# Designing a minibinder for a DUF982 protein

The target is a DUF982 domain-containing protein from Phyllobacteriaceae, and the sequence here may cover just one domain. Its binding site is mostly helical, mixing nonpolar surfaces with charged side chains.

Target sequence: MFLEAVVRTKRFRKPVIIQPGRIDRDRVVASVSDAAEVLLKDWPRPEGKSRRAAIEACLAVIRGEKPPRIARQAFIAAAKEARILLGEEI

Starting binder, 93 residues: SRLARLEERFARKRDRYLALARRVADERMLERVFHIDIELDRKVERFVRRVLRGRRSGRLSAAEEERAERLLERILDRFDEVVDELDARLAAQ

The binder engages mainly through helices 1 and 2, which reach from target M1, F2 and L3 to target L59, I62 and R63. All structures and outcomes below are computed rather than measured, with effects on binding predicted by scoring modelled interfaces. Each mutant is made from, and compared with, the parent sequence, meaning the best design up to that point.

## 1. L18E and V48L

Changing L18 to glutamate and V48 to leucine leaves the score essentially level, and neither change is kept. On helix 1, binder E18 rests against target R63 as the leucine did, without forming a salt bridge. On helix 2, the longer L48 keeps target L3 and trades E4 for V7. Nearby packing shifts, and binder D41 loses its salt bridge to target K10.

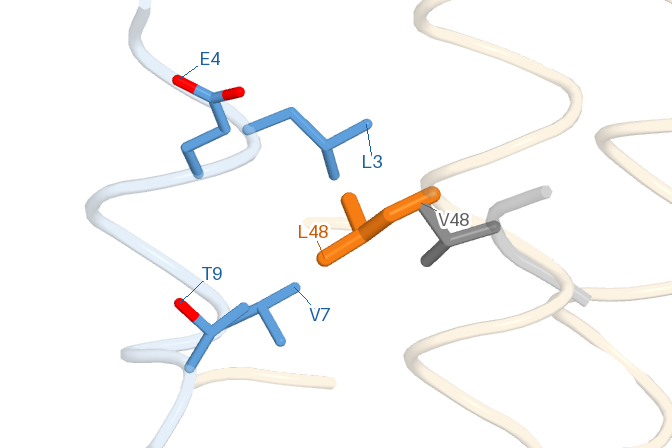
V48L near target L3, E4, V7 and T9, with the old side chain gray, the new one orange and target residues blue. Only one of the repeated predictions is pictured each time, with dashes for its possible hydrogen bonds; some don't hold up in repeat predictions, and the text doesn't count them.

## 2. F34D

F34D is far inferior by the score and is discarded. In the parent sequence, this helix 2 phenylalanine sits against a hydrophobic patch formed by target L40, I55, C58, L59 and I62. The mutant cannot be placed reliably on the target. A short, charged aspartate probably gives up that packing and is costly to bury.

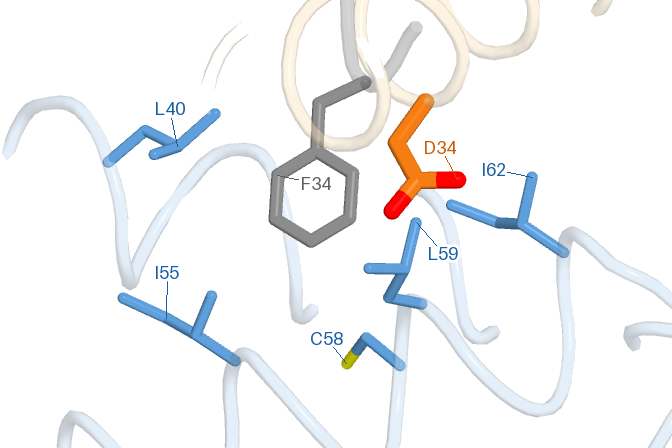
F34D overlaid on the parent's pose, with target L40, I55, C58, L59 and I62.

## 3. F47M

By the score, F47M is inferior, so the parent sequence stands. Binder F47, on helix 2, lies against target L3. Methionine is also nonpolar, but its flexible chain may be a poor substitute for a broad, rigid ring. The mutant's binding mode is too uncertain to check this.

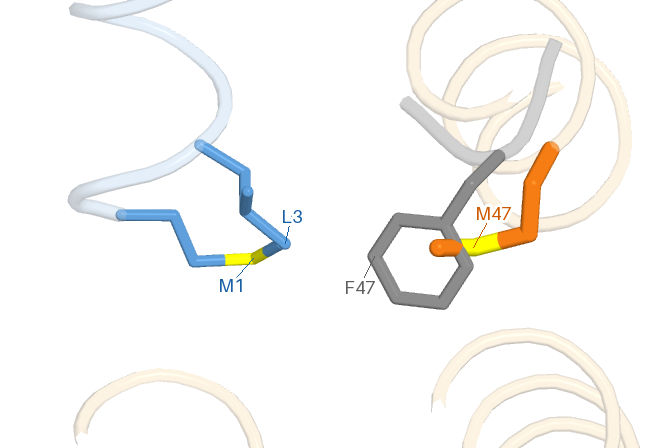
F47M superimposed on the parent's pose, beside target M1 and L3.

## 4. F10L and L30A

The mutant combining F10L and L30A is inferior by the score and is dropped. Binder F10 on helix 1 covers target F2 and L3, while binder L30 on helix 2 meets target L59. Both changes shrink a nonpolar side chain, which may loosen the packing. No dependable model of the complex emerges, and the loss cannot be assigned to either change.

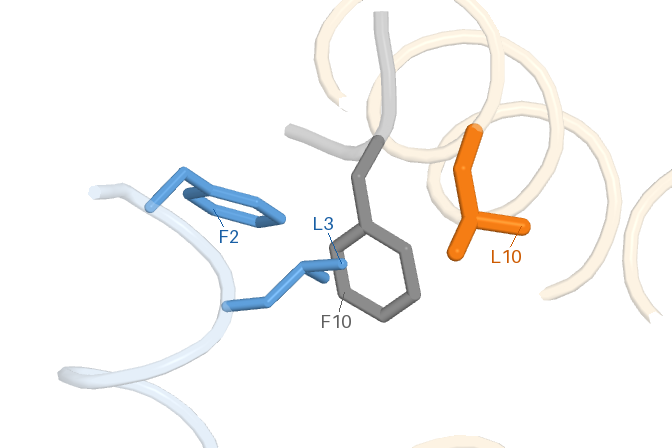
F10L next to target F2 and L3.

## 5. R22G

R22G scores on a par with the parent sequence and is not adopted. Binder R22, late in helix 1, leans on target R63 and hydrogen-bonds to its backbone. Glycine makes no lasting contact, and the salt bridge from binder E45 to target R11 also disappears. These interactions seem to add little to predicted binding.

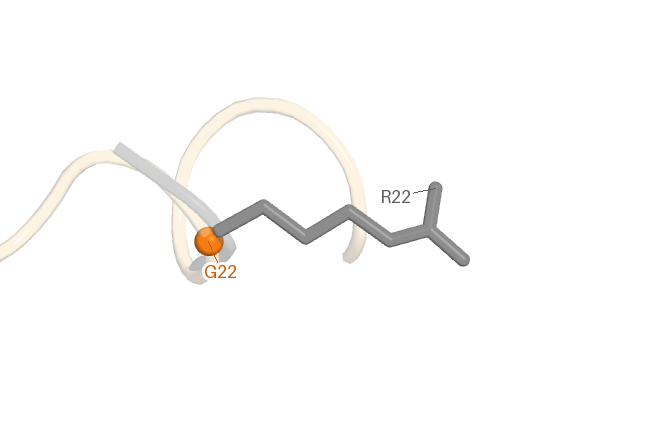
R22G with the parent binder laid onto the new pose, and no target residue near enough to draw.

## 6. F47I

With F47I, the design is far inferior by the score, and phenylalanine stays. The change removes the ring that meets target L3, and the mutant has no trustworthy docked arrangement. As with methionine, being hydrophobic is apparently not enough. Isoleucine also branches close to the backbone, which may suit this helical position less well and explain the larger drop.

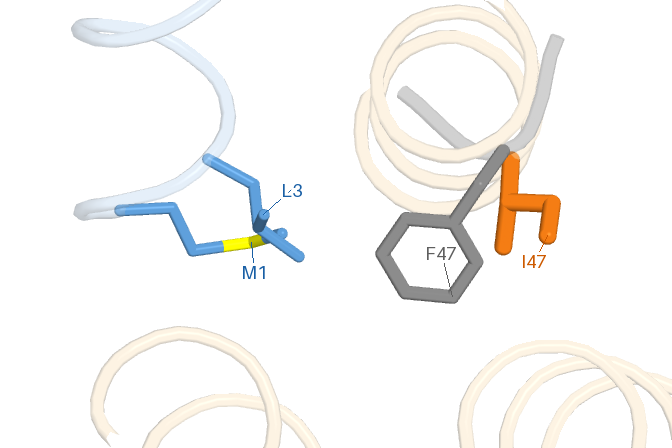
F47I placed on the parent's pose, near target M1 and L3.

## 7. E7L and R55A

Together, E7L and R55A are inferior by the score and are left behind. Binder E7 on helix 1 lies against target M1 and L3, whereas binder R55 on helix 2 only grazes target M1. Leucine might seem a natural partner for these nonpolar residues, yet the mutant's position on the target is uncertain. Each change removes a charge, and either could be responsible.

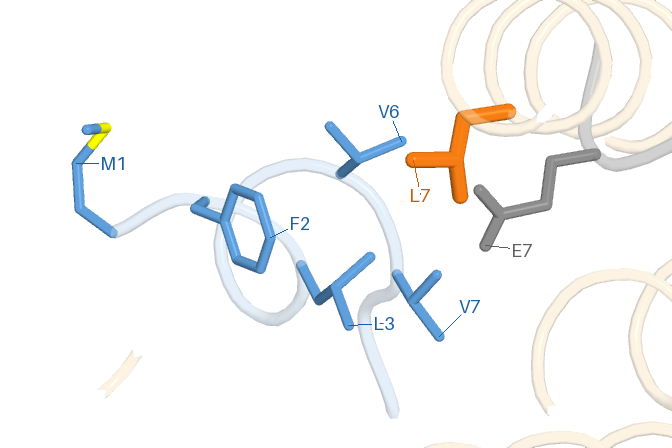
E7L among target M1, F2, L3, V6 and V7.

## 8. V33R and F47D

Pairing V33R with F47D gives a far inferior mutant by the score, which is rejected. In the parent sequence, binder V33 brushes target L59 and I62, and binder F47 contacts target L3. Both changes put charge on helix 2 near nonpolar target surface, and no reliable complex is predicted. Losing the ring could suffice, given the earlier F47 mutants, but V33R may contribute.

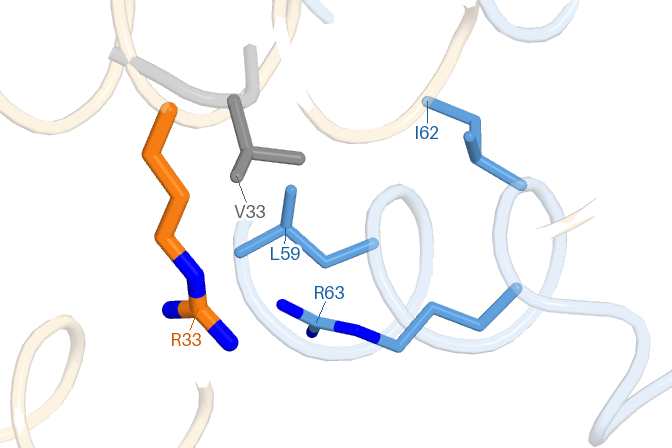
V33R beside target L59, I62 and R63.

## 9. E7M

E7M alone is inferior by the score, so glutamate remains. As with leucine, a nonpolar residue facing target M1 and L3 comes with an ill-defined binding mode. The contacts do not explain this. Glutamate may help the binder's own helices or suit a partly exposed position.

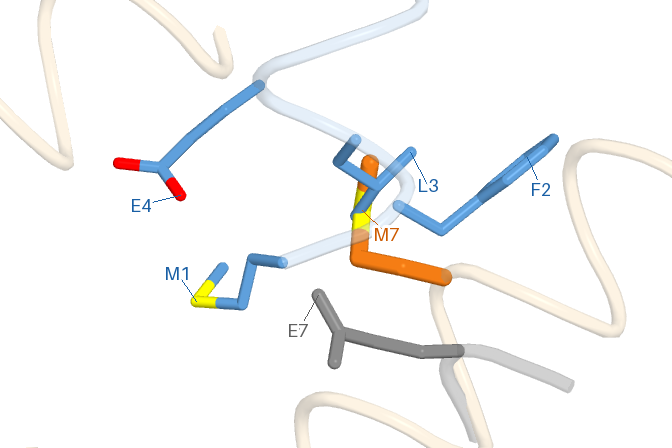
E7M overlaid on the parent's pose, with target M1, F2, L3 and E4.

## 10. R14Y

R14Y is far superior by the score, and this mutant becomes the parent sequence. Arginine at this helix 1 position contacts only target V6. Tyrosine keeps that contact, adds packing against target F2 and hydrogen-bonds to target K10. Its ring plausibly suits the nonpolar residues while its hydroxyl serves the lysine, and removing a positive charge near that lysine may help too. Elsewhere, binder V44 gains target V7, while binder D41 loses its polar links to target K10 and S33.

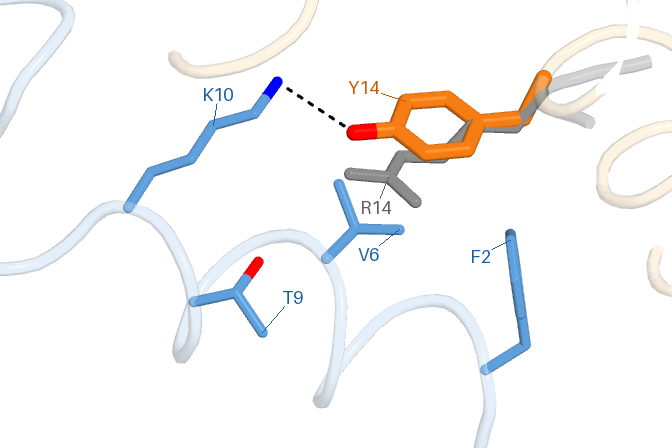
R14Y with target F2, V6, T9 and K10.

## 11. R22A and F34D

The R22A and F34D mutant is far inferior to the new parent sequence by the score and is set aside. It removes the binder arginine that meets target R63 and the ring covering the hydrophobic patch, which now includes target A36. Its placement cannot be predicted with confidence. F34D is the likelier cause, since it was very damaging alone and R22G made little difference.

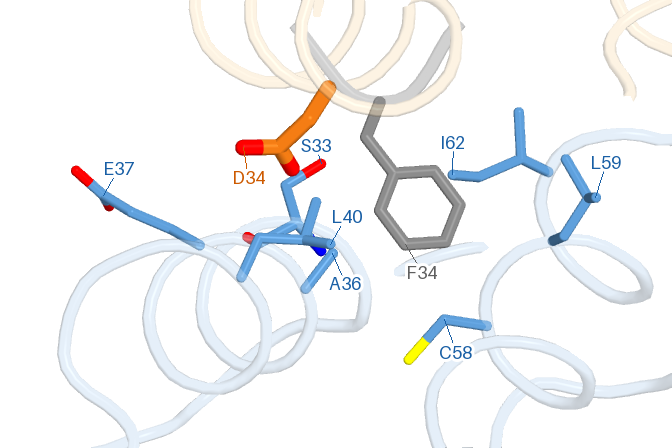
F34D near target A36, L40, C58, L59 and I62.

## 12. I38V

The score puts I38V as inferior, and isoleucine is retained. From helix 2, binder I38 touches target S33, A36 and E37. Valine, one carbon smaller, reaches only S33. The chemistry is nearly the same, so lost reach is the probable explanation.

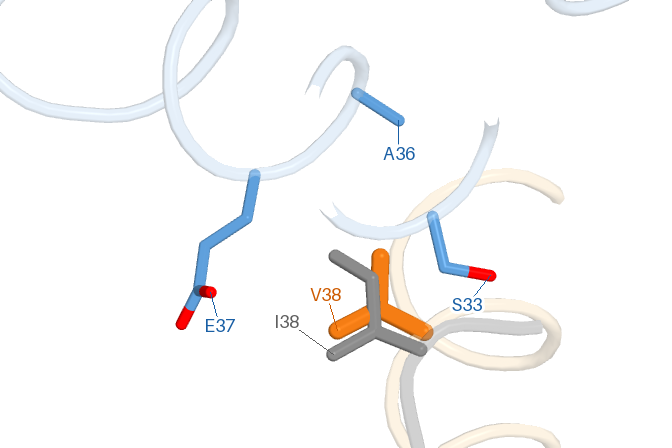
I38V opposite target S33, A36 and E37.

## 13. L30A and D41T

L30A with D41T is superior by the score, and both helix 2 changes enter the parent sequence. Binder L30 lies on target I55 and L59, whereas alanine just skims L59. At binder position 41, aspartate's packing against target S33 gives way to a hydrogen bond from threonine to target K10.

Binder V33 and H35 also gain contacts with target L59 and L40 respectively, and binder E27 forms a salt bridge with target R51. Binder D37 loses a hydrogen bond to target S33. The helix may be settling into a better fit, but neither change can be credited separately, and L30A was earlier part of an inferior pair.

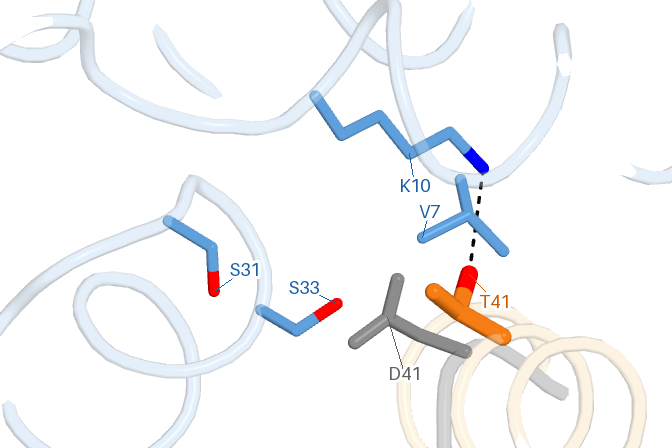
D41T with target V7, K10, S31 and S33.

## 14. D37Y

D37Y proves far inferior by the score and is not kept. Binder D37, on helix 2, forms a salt bridge with target K10 and touches target I62. Tyrosine packs against target K10, S33 and I62 but cannot pair with the lysine's charge. The hydrogen bond from binder Y14 to target K10 also goes, as do the links from binder L18 and E27 to target R63 and R51. Extra packing apparently cannot replace the polar network around the lysine.

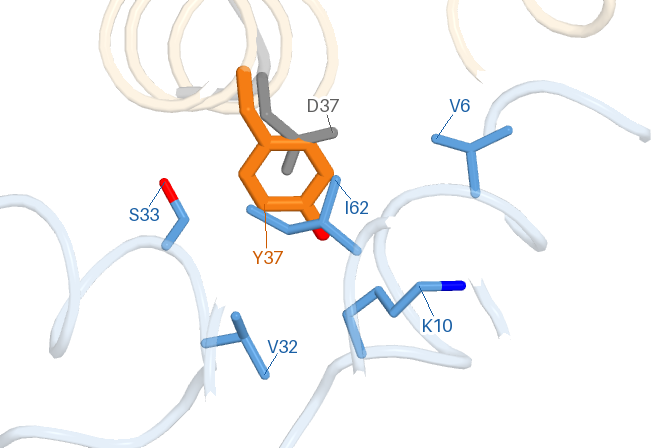
D37Y among target V6, K10, V32, S33 and I62.

## 15. F34L

By the score, F34L is superior, and it joins the parent sequence. Leucine meets the same target residues as phenylalanine: A36, L40, I55, C58, L59 and I62. Target R51 switches its salt bridge from binder E27 to E31, and binder R42 loses one with target D34. These contacts do not clearly explain the gain, though leucine may fit the patch more comfortably. Taken with F34D, this suggests a need for nonpolar bulk, with no requirement for a ring.

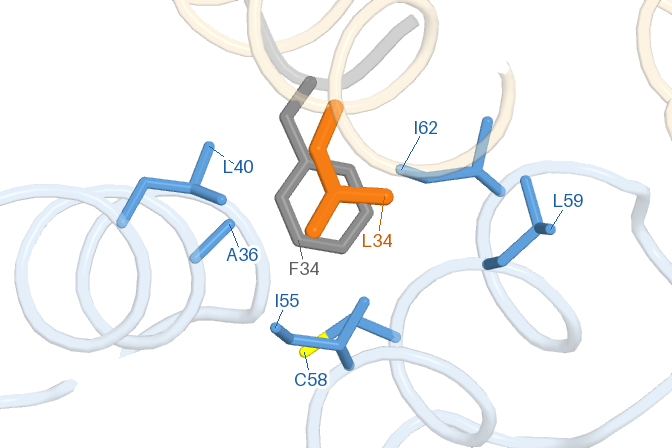
F34L against target A36, L40, I55, C58, L59 and I62.

## 16. L72K

The L72K mutant is inferior by the score and goes no further. Binder L72, on helix 3, has only a glancing contact with target L3, and lysine has no consistent one. Contacts shift elsewhere: binder E7 gains target F2, for example, while binder Y17, E31 and L34 lose target I62, R51 and I55 respectively. The effect may be indirect, with the charge disturbing how the binder's helices pack together.

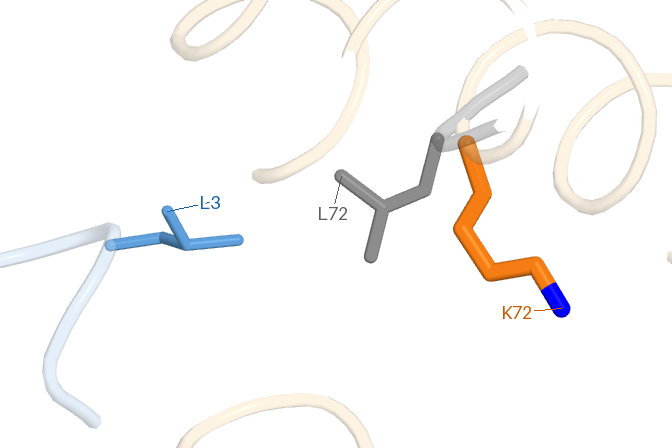
L72K near target L3.

## 17. H35D and T41D

Combining H35D with the reversion T41D is inferior by the score, leaving the parent sequence unchanged. Binder H35 rests on target L40, while aspartate there scarcely reaches target L40 and K41. Binder D41 forms a salt bridge with target K10 and a hydrogen bond with target S33, but binder E31 loses its bridge to target R51. Lost packing or crowded negative charge on helix 2 may outweigh the new bonds, although the two changes cannot be separated.

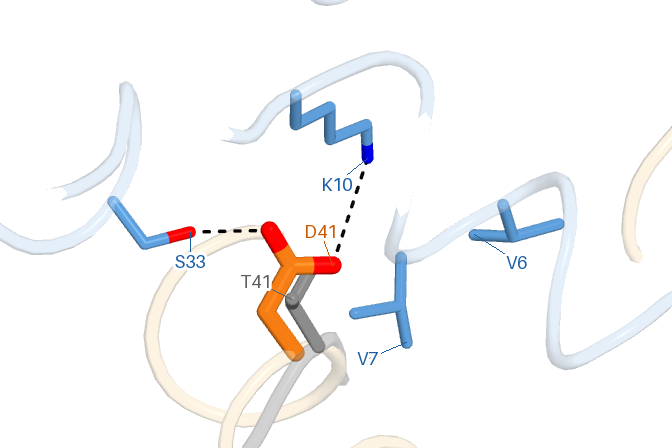
T41D with target V6, V7, K10 and S33.

## 18. Y14L

Y14L comes out far inferior by the score, so tyrosine stays. Leucine preserves the packing against target F2 and V6 but cannot hydrogen-bond to target K10. New hydrogen bonds from binder D37 and T41 to target S33 do not make up the difference. With arginine and leucine both well behind, the position seems to favor tyrosine's combination of ring and hydroxyl.

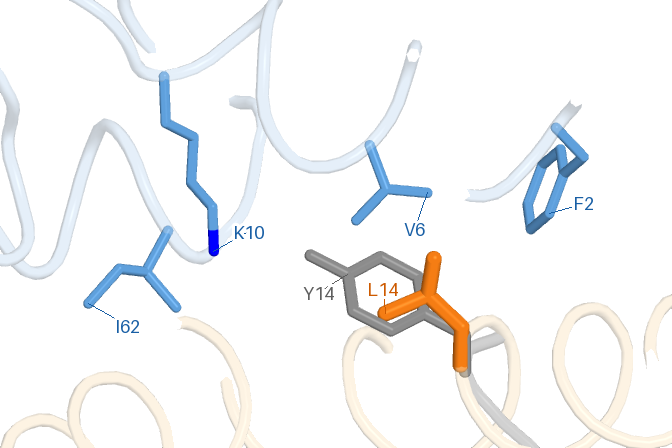
Y14L beside target F2, V6, K10 and I62.

## The resulting design

The best design is mutant 15, carrying R14Y, L30A, F34L and D41T. It is far superior to the starting binder by the score, and its interface is predicted with confidence.

Final sequence: SRLARLEERFARKYDRYLALARRVADERMAERVLHIDIELTRKVERFVRRVLRGRRSGRLSAAEEERAERLLERILDRFDEVVDELDARLAAQ

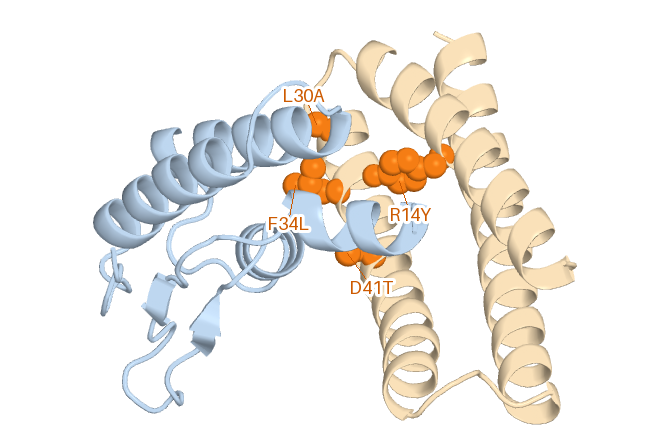
The final complex, with the target pale blue, the binder pale orange and the side chains that differ from the start as orange spheres.

## What this target wants from a binder

The predictions favor nonpolar packing at two regions of the target, with polar partners for its K10. The patch around target A36, L40, I55, C58, L59 and I62 calls for a sizeable hydrophobic residue at binder position 34, where leucine is preferred to phenylalanine. Isoleucine at binder position 38 supplies reach that valine lacks. Around target M1, F2 and L3, the favored binder keeps F47 and E7, along with F10, which was changed only as part of a pair.

Target K10 is best served by binder Y14, which combines packing with a hydrogen bond, and binder D37, which supplies the opposite charge. Neutral T41 adds a hydrogen bond, although its predicted benefit appears only together with the small A30.

The predictions argue against aspartate at binder position 34, nonaromatic replacements at 47, leucine or arginine at 14, tyrosine at 37, nonpolar replacements at 7 and lysine at 72. Binder R22, despite its hydrogen bond, appears dispensable.